The binder covers a mostly helical surface of 30S ribosomal protein S9 from the Patescibacteria group, where a patch of valines and a leucine is bordered by lysines, arginines and a glutamate. Computed assessments of the interface, not experiments, underlie every structure and outcome described here.

The target sequence, possibly a single domain, was: MLKPKETKNIEPENKSQPAPTYYHAVGRRKEATARVRLYVVPGKSLVLGDKTYTKGQIIVNDRSIETYFPGVVTKVKYLESFRTTNTLERFVTTVVVVGGGLAGQLEAVVHGVARALEQVDREKYRPILKKRGFLTRDPRAKQRRKAGFAGKARKKKQSPKR

The starting design, an 85-residue minibinder, was: GGEEEDEEEIEEMIEEKIELFREVFEEYIEENGLSSEYIEEFDKFLEEMREVMEENEGLSEEELIDMMFKMFEEFVNEVLARERQ

Modelled complex:
């Protein structure tokens, strides 16, 4: 009599790859919301679903960020957080952004990326990102106190006399 | 104390953005096969940007940043216009 092991011809599912590790945050600007994931890439590439990505790629709503937010000036804006934390080539970044117009969506993405980078290493990245205003939805409230310097070209910098 | 630290932070921010502007612009020129003379023009433009930022140190950080991006956009638009003739 045949034995009850009905799984003898069924191959194990190919699951040698563990689930990808990522840092997550949400960015917001007006009506726009951006859900950001920074994926850790231990090898040369990362497989997400049926697609393969390499470090430094940023994907927005299943399109490359260069396609979703075209333009040289726009590129500087979405790279700033990565540049200032020296993480440009570290992650595969995915973003799902909804709501608002493209300008608001870009700002939501920038905000979400900064908050996600904070999750990577709060002690190292939060001071840098907060200093540059990337962690706030409305940075203008923080900057009003600078108006008192009157635009002087005088040297108010690095006096060694301390 | 805090005034000198704030000025150093603003100068650092300006230089960080200038470095990123240059990296992105160089990549654009290379990817589009444009003349390397635009890189030399851009380096002169970046010195002009530094001078403008020094003349406007009384502005808020947000205002300085907006000015930097406006200047950068205007330069890029001039390059694009020349390529179209």
């Amino acid at each position: 009599m045949l034995k009850p092991k009905e799984t003898k011809n069924i191959e194990p599912e190919n699951k040698s790859q563990p689930a990808p590790t990522y840092y997550h945050a949400v960015g917001r600007r007006k009506e726009a919301t951006a859900r950001v994931r920074l994926y850790v890439v231990p090898g040369k590439s990362l497989v997400l679903g049926d697609k393969t990505y390499t470090k430094g790629q940023i994907i927005v709503n299943d399109r490359s960020i260069e396609t979703y937010f075209p333009g040289v000036v726009t590129k500087v804006k979405y790279l700033e957080s990565f540049r200032t934390t020296n993480t440009l080539e570290r992650f595969v970044t995915t973003v799902v952004v909804v709501g608002g117009g493209l300008a608001g969506q870009l700002e939501a993405v920038v905000h979400g990326v900064a908050r996600a980078l904070e999750q990577v290493d709060r002690e190292k990245y939060r001071p840098i990102l907060k200093k540059r205003g990337f962690l706030t939805r409305d940075p203008r409230a923080k900057q009003r106190r600078k108006a008192g310097f009157a635009g002087k070209a005088r040297k108010k910098k690095q006096s060694p006399k301390r | 104390g805090g005034e000198e630290e704030d000025e150093e932070e603003i100068e650092e921010m300006i230089e960080e953005k200038i470095e990123l502007f240059r990296e992105v612009f160089e990549e654009y020129i290379e990817e589009n096969g444009l003349s390397s003379e635009y890189i030399e023009e851009f380096d002169k433009f970046l010195e002009e940007m530094r001078e403008v930022m020094e003349e406007n140190e009384g502005l808020s950080e947000e205002e300085l940043i907006d000015m930097m991006f406006k200047m950068f956009e205007e330069f890029v638009n001039e390059v694009l216009a020349r390529e179209r003739q």

The binder met this surface with its first and third helices. Its L20, F21, V24, Y28, F69, F72, E73 and V76 lay against the patch formed by target V72, V73, V76 and L79. Around them, binder E16, K17, E23 and E27 made salt bridges to target R132, E80, R83 and K75, respectively. Each variant was built from, and compared with, the best design so far, called the current lead. Substitutions always refer to the binder.

The first variant combined E to V at positions 3 and 11 with L to E at position 20. Neither glutamate had a steady partner, whereas L20 rested against target V76, L79, E80 and R83. The calculation strongly disfavored the variant, and no reliable binding pose emerged. Burying a carboxylate beside hydrophobic residues and another acid is the likeliest cause, although the valines could also have weakened the helix.

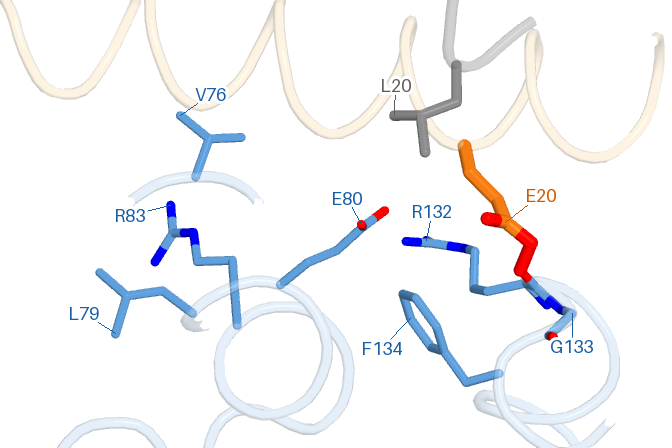
L to E at position 20 near target V76, L79, E80 and R83, with the old side chain gray, the new one orange and target residues blue. Dashes in these pictures mark polar contacts in a single prediction; the text goes by what most predictions agree on, which may be fewer bonds.

Next came E to A at position 55, away from the interface, and E to Q at position 61, which grazed target K131 and R132. The pair was predicted to be harmless but no improvement. The binder shifted and Q61 hydrogen-bonded to the backbone of target K131, a reminder that a new bond need not bring a net gain.

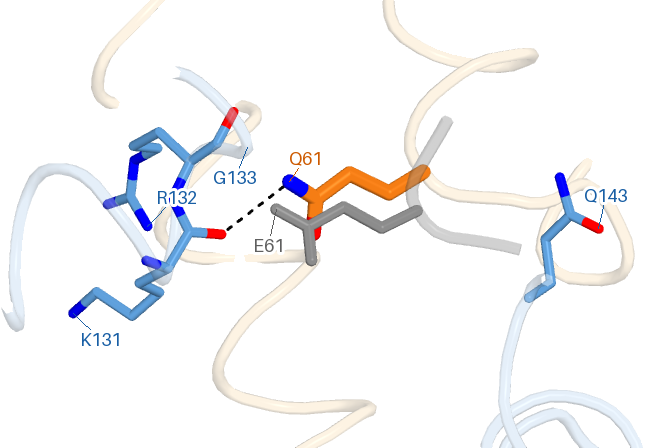
E to Q at position 61, with target K131, R132, G133 and Q143.

Another variant made E to V at position 57, a loop residue brushing target K157, and E to L at position 63, which had no regular partner. It was expected to be a weaker binder. The pose moved, and neither new side chain engaged the target. Losing negative charge near a basic protein may have mattered, but the contacts offer little explanation.

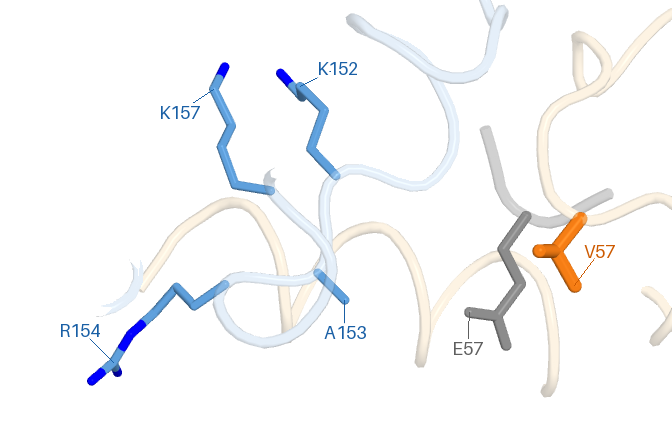
E to V at position 57, with target K152, A153, R154 and K157.

E to T at position 11, outside the interface, was paired with Y to R at position 28, whose ring lay on target V72. This was computed to be unfavorable. In the altered pose, neither T11 nor R28 kept hold of the target. Arginine was probably a poor replacement for an aromatic cover over valine.

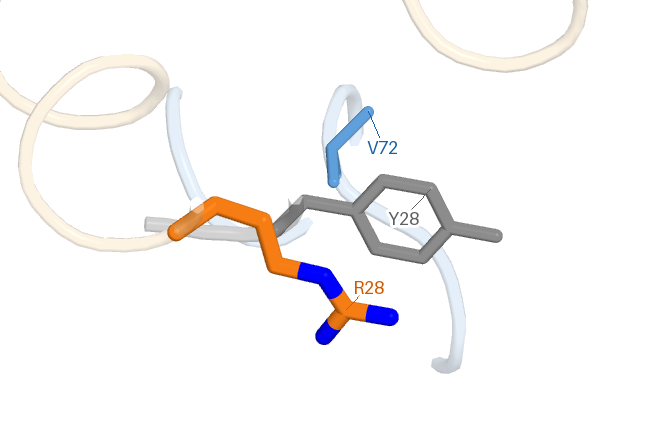
Y to R at position 28, beside target V72.

F to L at position 21 and E to Q at position 23 changed a residue touching target V76 and one salt-bridged to target R83. Together they were predicted to be very harmful, leaving no trustworthy pose. Leucine may have fitted poorly, and glutamine cannot supply the charge for a salt bridge, but the effects could not be separated.

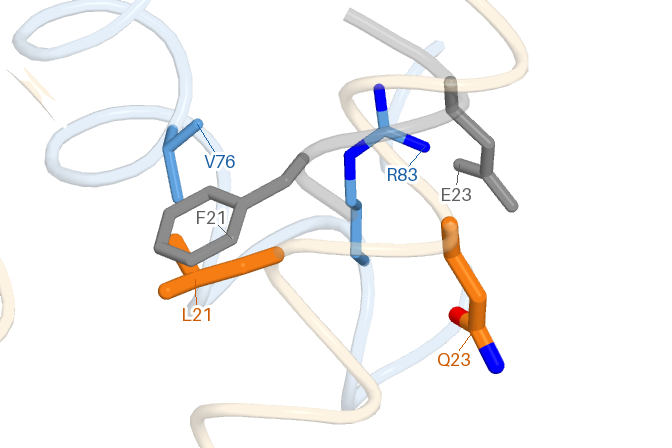
F to L at position 21 and E to Q at position 23, with target V76 and R83.

The following variant carried E to K at position 63, which lacked a steady contact, and E to L at position 73, which leaned on target V73. The calculation disfavored it heavily and could not place the binder with confidence. Leucine beside valine looks reasonable, so the contacts do not explain this; reduced negative charge is one possibility.

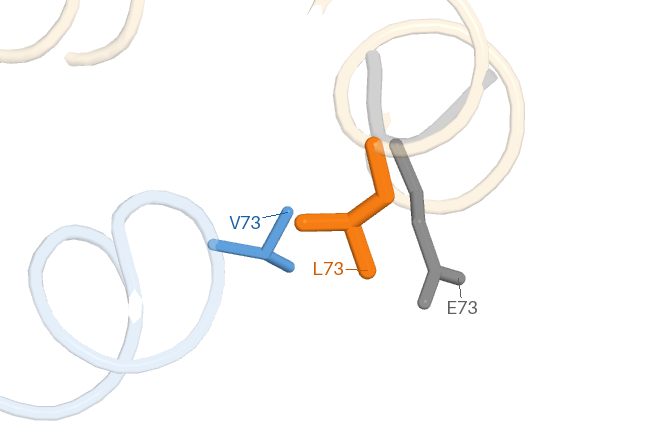
E to L at position 73 beside target V73, with the variant overlaid on the earlier pose.

E to D at position 3, E to L at position 57 and E to R at position 61 were then tried together. E3 had no partner, while E57 skimmed target K157 and E61 skimmed target K131 and R132. The predicted effect was neutral. As the pose adjusted, R61 only grazed target K131, and binder E27 gained a salt bridge to target R83. These peripheral changes seemed to matter little or to cancel.

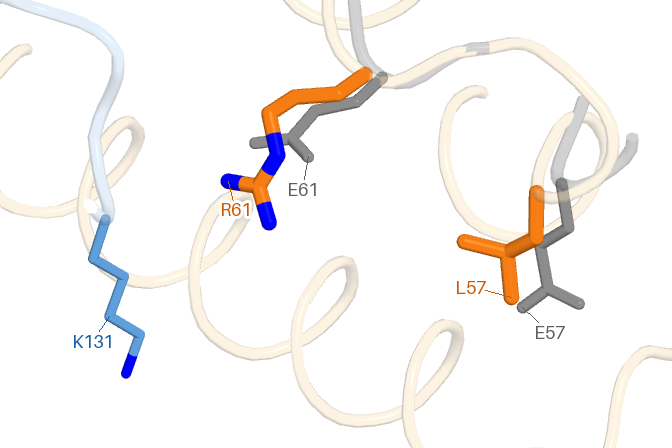
E to L at position 57 and E to R at position 61, with target K131 and the old binder overlaid on the new pose.

G to E at position 2, clear of the target, accompanied K to L at position 17, which had formed a salt bridge with target E80. This variant was expected to be a stronger binder and became the current lead. The binder settled differently, with L17 lying against target E80 and E2 making no steady contact. Leucine may have extended the hydrophobic face without the cost of stripping water from a lysine, while replacing glycine may have steadied the helix.

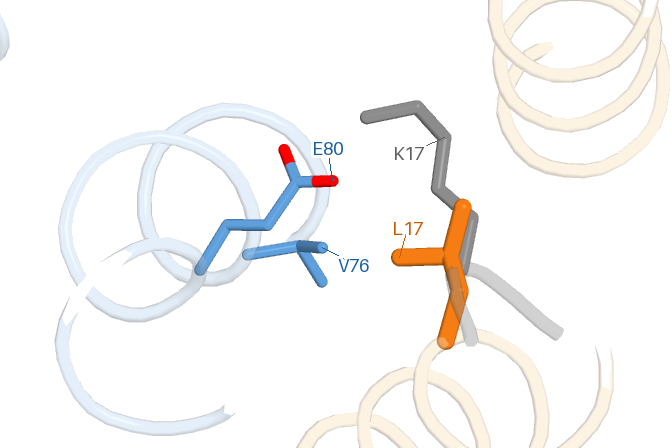
K to L at position 17, with target V76 and E80.

The next substitutions were E to D at position 19, which lay against target R83, and L to V at position 20, which touched target V76, L79, E80 and R83. They were computed to be highly unfavorable. D19 formed a salt bridge with target R83, but V20 reached only target V76 and R83, and binder L17 and F69 both lost touch with target E80. The shorter valine apparently left a gap for which the new ion pair could not compensate.

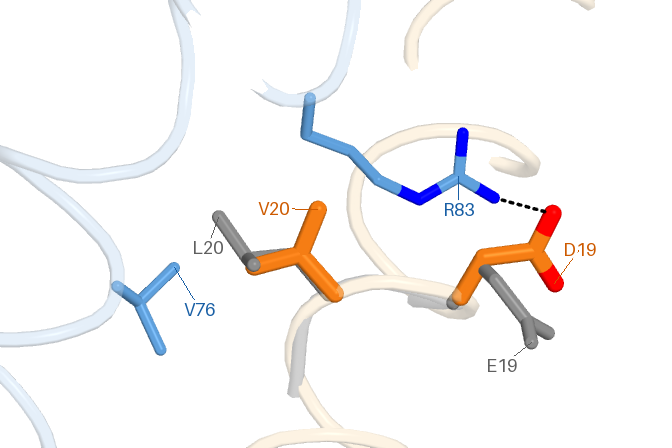
L to V at position 20 and E to D at position 19, with target V76 and R83 and the old binder overlaid on the new pose.

A further variant joined E to D at position 23, E to Q at position 63 and E to F at position 73. E23 had paired with target R83, E73 had touched target V73, and E63 had been free. A much weaker binder was expected, and no dependable pose was found. The bulky ring may have crowded the interface, though it was not tested alone.

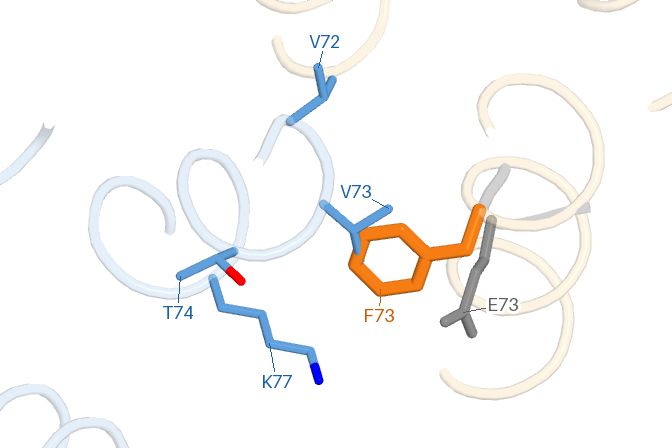
E to F at position 73, overlaid on the earlier pose with target V72, V73, T74 and K77.

F to H at position 69 and F to Y at position 72 altered two rings on the third helix. F69 had covered target V76, K77 and E80, and F72 had covered target V72, V73 and V76. The pair was strongly disfavored by the calculation, with no convincing placement. Both substitutions put polar atoms against the valine patch, where they would probably lack hydrogen-bond partners.

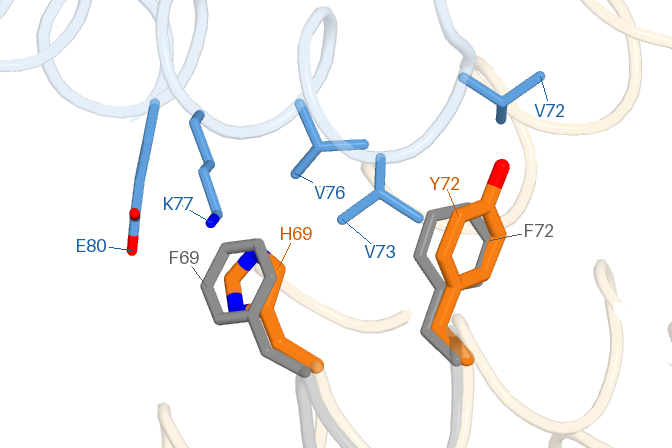
F to H at position 69 and F to Y at position 72, overlaid on the earlier pose with target V72, V73, V76, K77 and E80.

Then came F to Y at position 21, against target V76, and E to M at position 73, against target V73. The combination was predicted to be severely harmful, and the pose was again uncertain. A buried hydroxyl could be responsible. However, every replacement of E73 had now coincided with an unreliable pose, always alongside other substitutions.

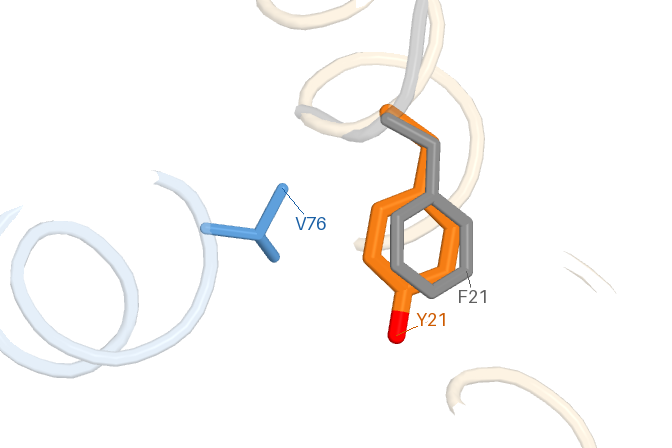
F to Y at position 21 beside target V76, with the variant overlaid on the earlier pose.

Another variant brought together F to M at position 21, E to D at position 23 and I to K at position 65. F21 had rested on target V76, E23 had bridged to target R83, and I65 had only brushed target E80 and R132. The calculation favored it by a wide margin, making it the current lead. M21 and D23 kept their predecessors' partners, and K65 formed a salt bridge with target E80. In the shifted pose, binder V76 reached target V73, while binder F69 left target E80.

K65 plausibly restored the charge partner that target E80 had lost at position 17, and flexible methionine may have fitted where leucine and tyrosine did not, though neither effect was isolated. The presence of D23 here also suggested that it had not been the main problem in its earlier variant.

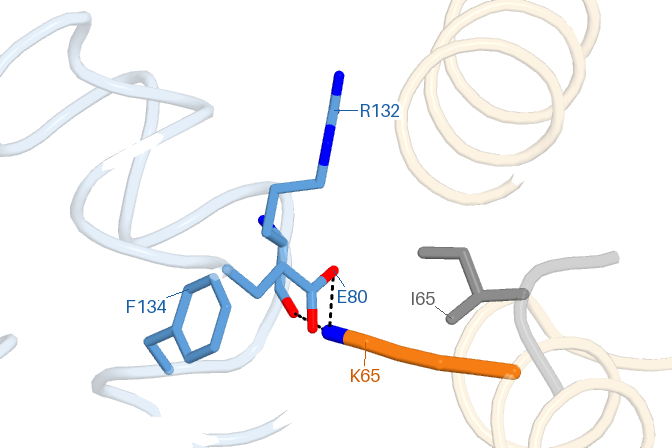
I to K at position 65, with target E80, R132 and F134.

E to R at position 61 returned, now with F to L at position 72. E61 had lightly touched target K131 and R132, while F72 had spanned target V72, V73 and V76. This was predicted to be helpful, and the variant took over as the current lead. R61 lay along target K131 and R132 and hydrogen-bonded to the K131 backbone, while L72 kept target V73 and V76. Binder E9 and E19 gained salt bridges to target K131 and R83, respectively, and binder V76 lost target V73. Since R61 had appeared in a neutral variant before, the smaller leucine or the intervening substitutions may have let the binder sit more favorably.

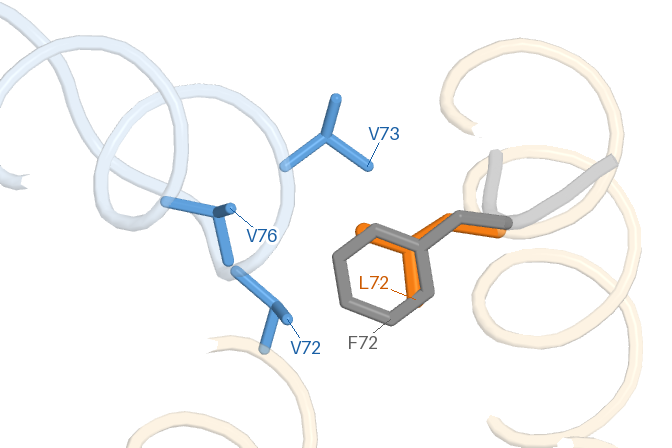
F to L at position 72, with target V72, V73 and V76.

E to D at position 15, L to K at position 17 and F to D at position 69 followed. E15 had no steady partner, L17 lay on target E80, and F69 lay on target V76 and K77. The result was computed to be unfavorable. K17 regained its salt bridge and K65 bonded to the backbone of target R132, but D69 merely grazed target V73 and K77, and R61 came away from the R132 side chain. Lost hydrophobic cover probably outweighed the polar gains.

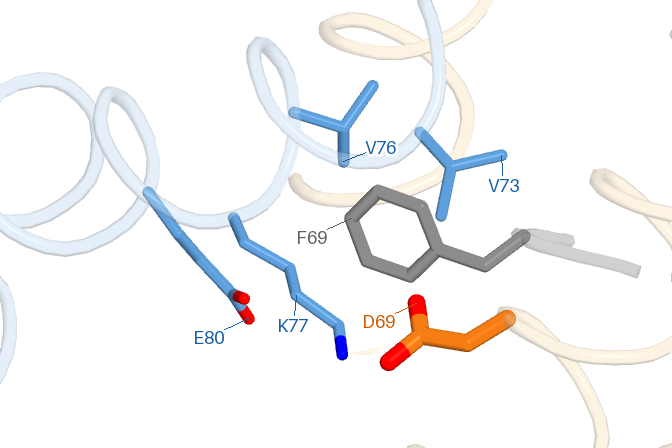
F to D at position 69, with target V73, V76, K77 and E80.

E to M at position 5 and K to E at position 44 changed residues with no lasting target contact. The variant was expected to bind about as well as the current lead, which was retained. With a shift in pose, M5 met target K131 and R61 added a hydrogen bond to the backbone of target R132. Such exposed edge contacts seemed to contribute little.

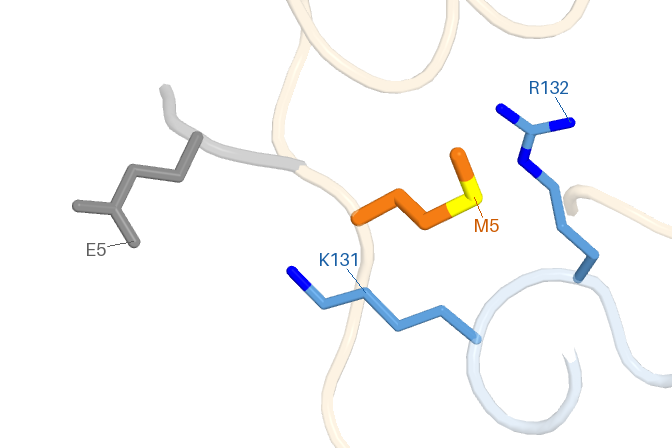
E to M at position 5, with target K131 and R132 and the old binder overlaid on the new pose.

E to V at position 19, the partner of target R83, came with V to E at position 24, which touched target V72, K75 and V76. The calculation disfavored this variant. V19 scarcely reached target R83, while E24 bridged to target K75 and lay against target V76 and L79. Some contacts formed elsewhere, but binder L72 lost target V76. One salt bridge had been traded for another, probably at the price of burying charge beside the hydrophobic patch.

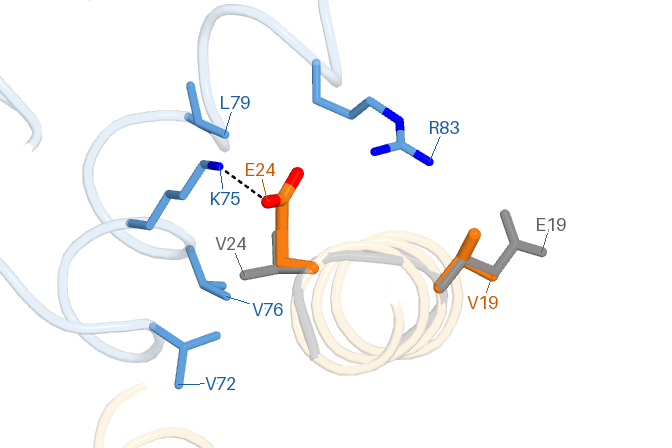
V to E at position 24 and E to V at position 19, with target V72, K75, V76, L79 and R83 and the old binder overlaid on the new pose.

K to Y at position 65 was combined with F to D at position 69, replacing the partner of target E80 and the ring over target V76 and K77. This was predicted to be very harmful, and no credible pose remained. An earlier D69 variant had kept a pose, so also losing the K65 salt bridge may have deepened the damage.

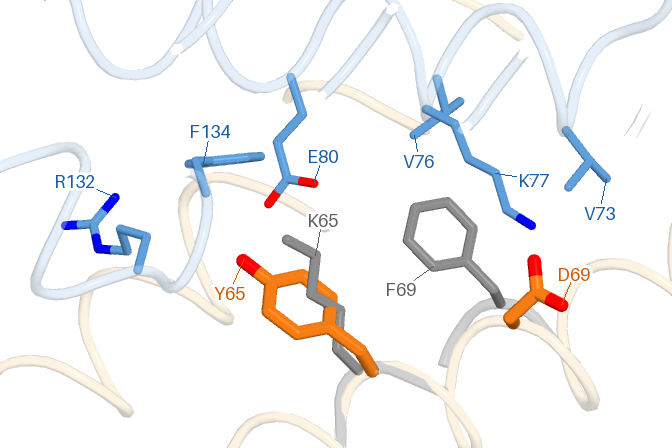
K to Y at position 65 and F to D at position 69, overlaid on the earlier pose with target V73, V76, K77, E80, R132 and F134.

The best design overall carried G to E at position 2, K to L at position 17, F to M at position 21, E to D at position 23, E to R at position 61, I to K at position 65 and F to L at position 72. It was expected to be a much stronger binder than the start, with a confidently predicted interface.

Its sequence was: GEEEEDEEEIEEMIEELIELMRDVFEEYIEENGLSSEYIEEFDKFLEEMREVMEENEGLSREELKDMMFKMLEEFVNEVLARERQ

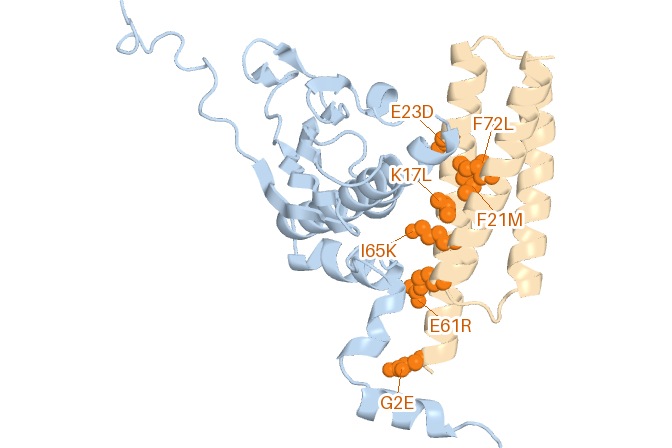
The final complex, with the target pale blue, the binder pale orange and side chains that differ from the start as orange spheres.

Taken together, the predictions favored a hydrophobic center over target V72, V73, V76 and L79, supplied by binder L20, M21, V24, Y28, F69, L72 and V76, with L17 alongside. Around it they favored complementary charges: binder E9 for target K131, E16 for R132, E19 and D23 for R83, E27 for K75, and K65 for E80. Binder M13 and R61 added long side chains against target R132, and R61 also reached the K131 backbone.

Because substitutions came in groups, the cautions were inferences. The predictions argued against charged residues at binder positions 20, 24, 28 and 69, a shorter side chain at 20, polar rings at 21, 69 and 72, and hydrophobic replacements for E73. They favored keeping the valine patch snugly covered and placing salt bridges around its rim.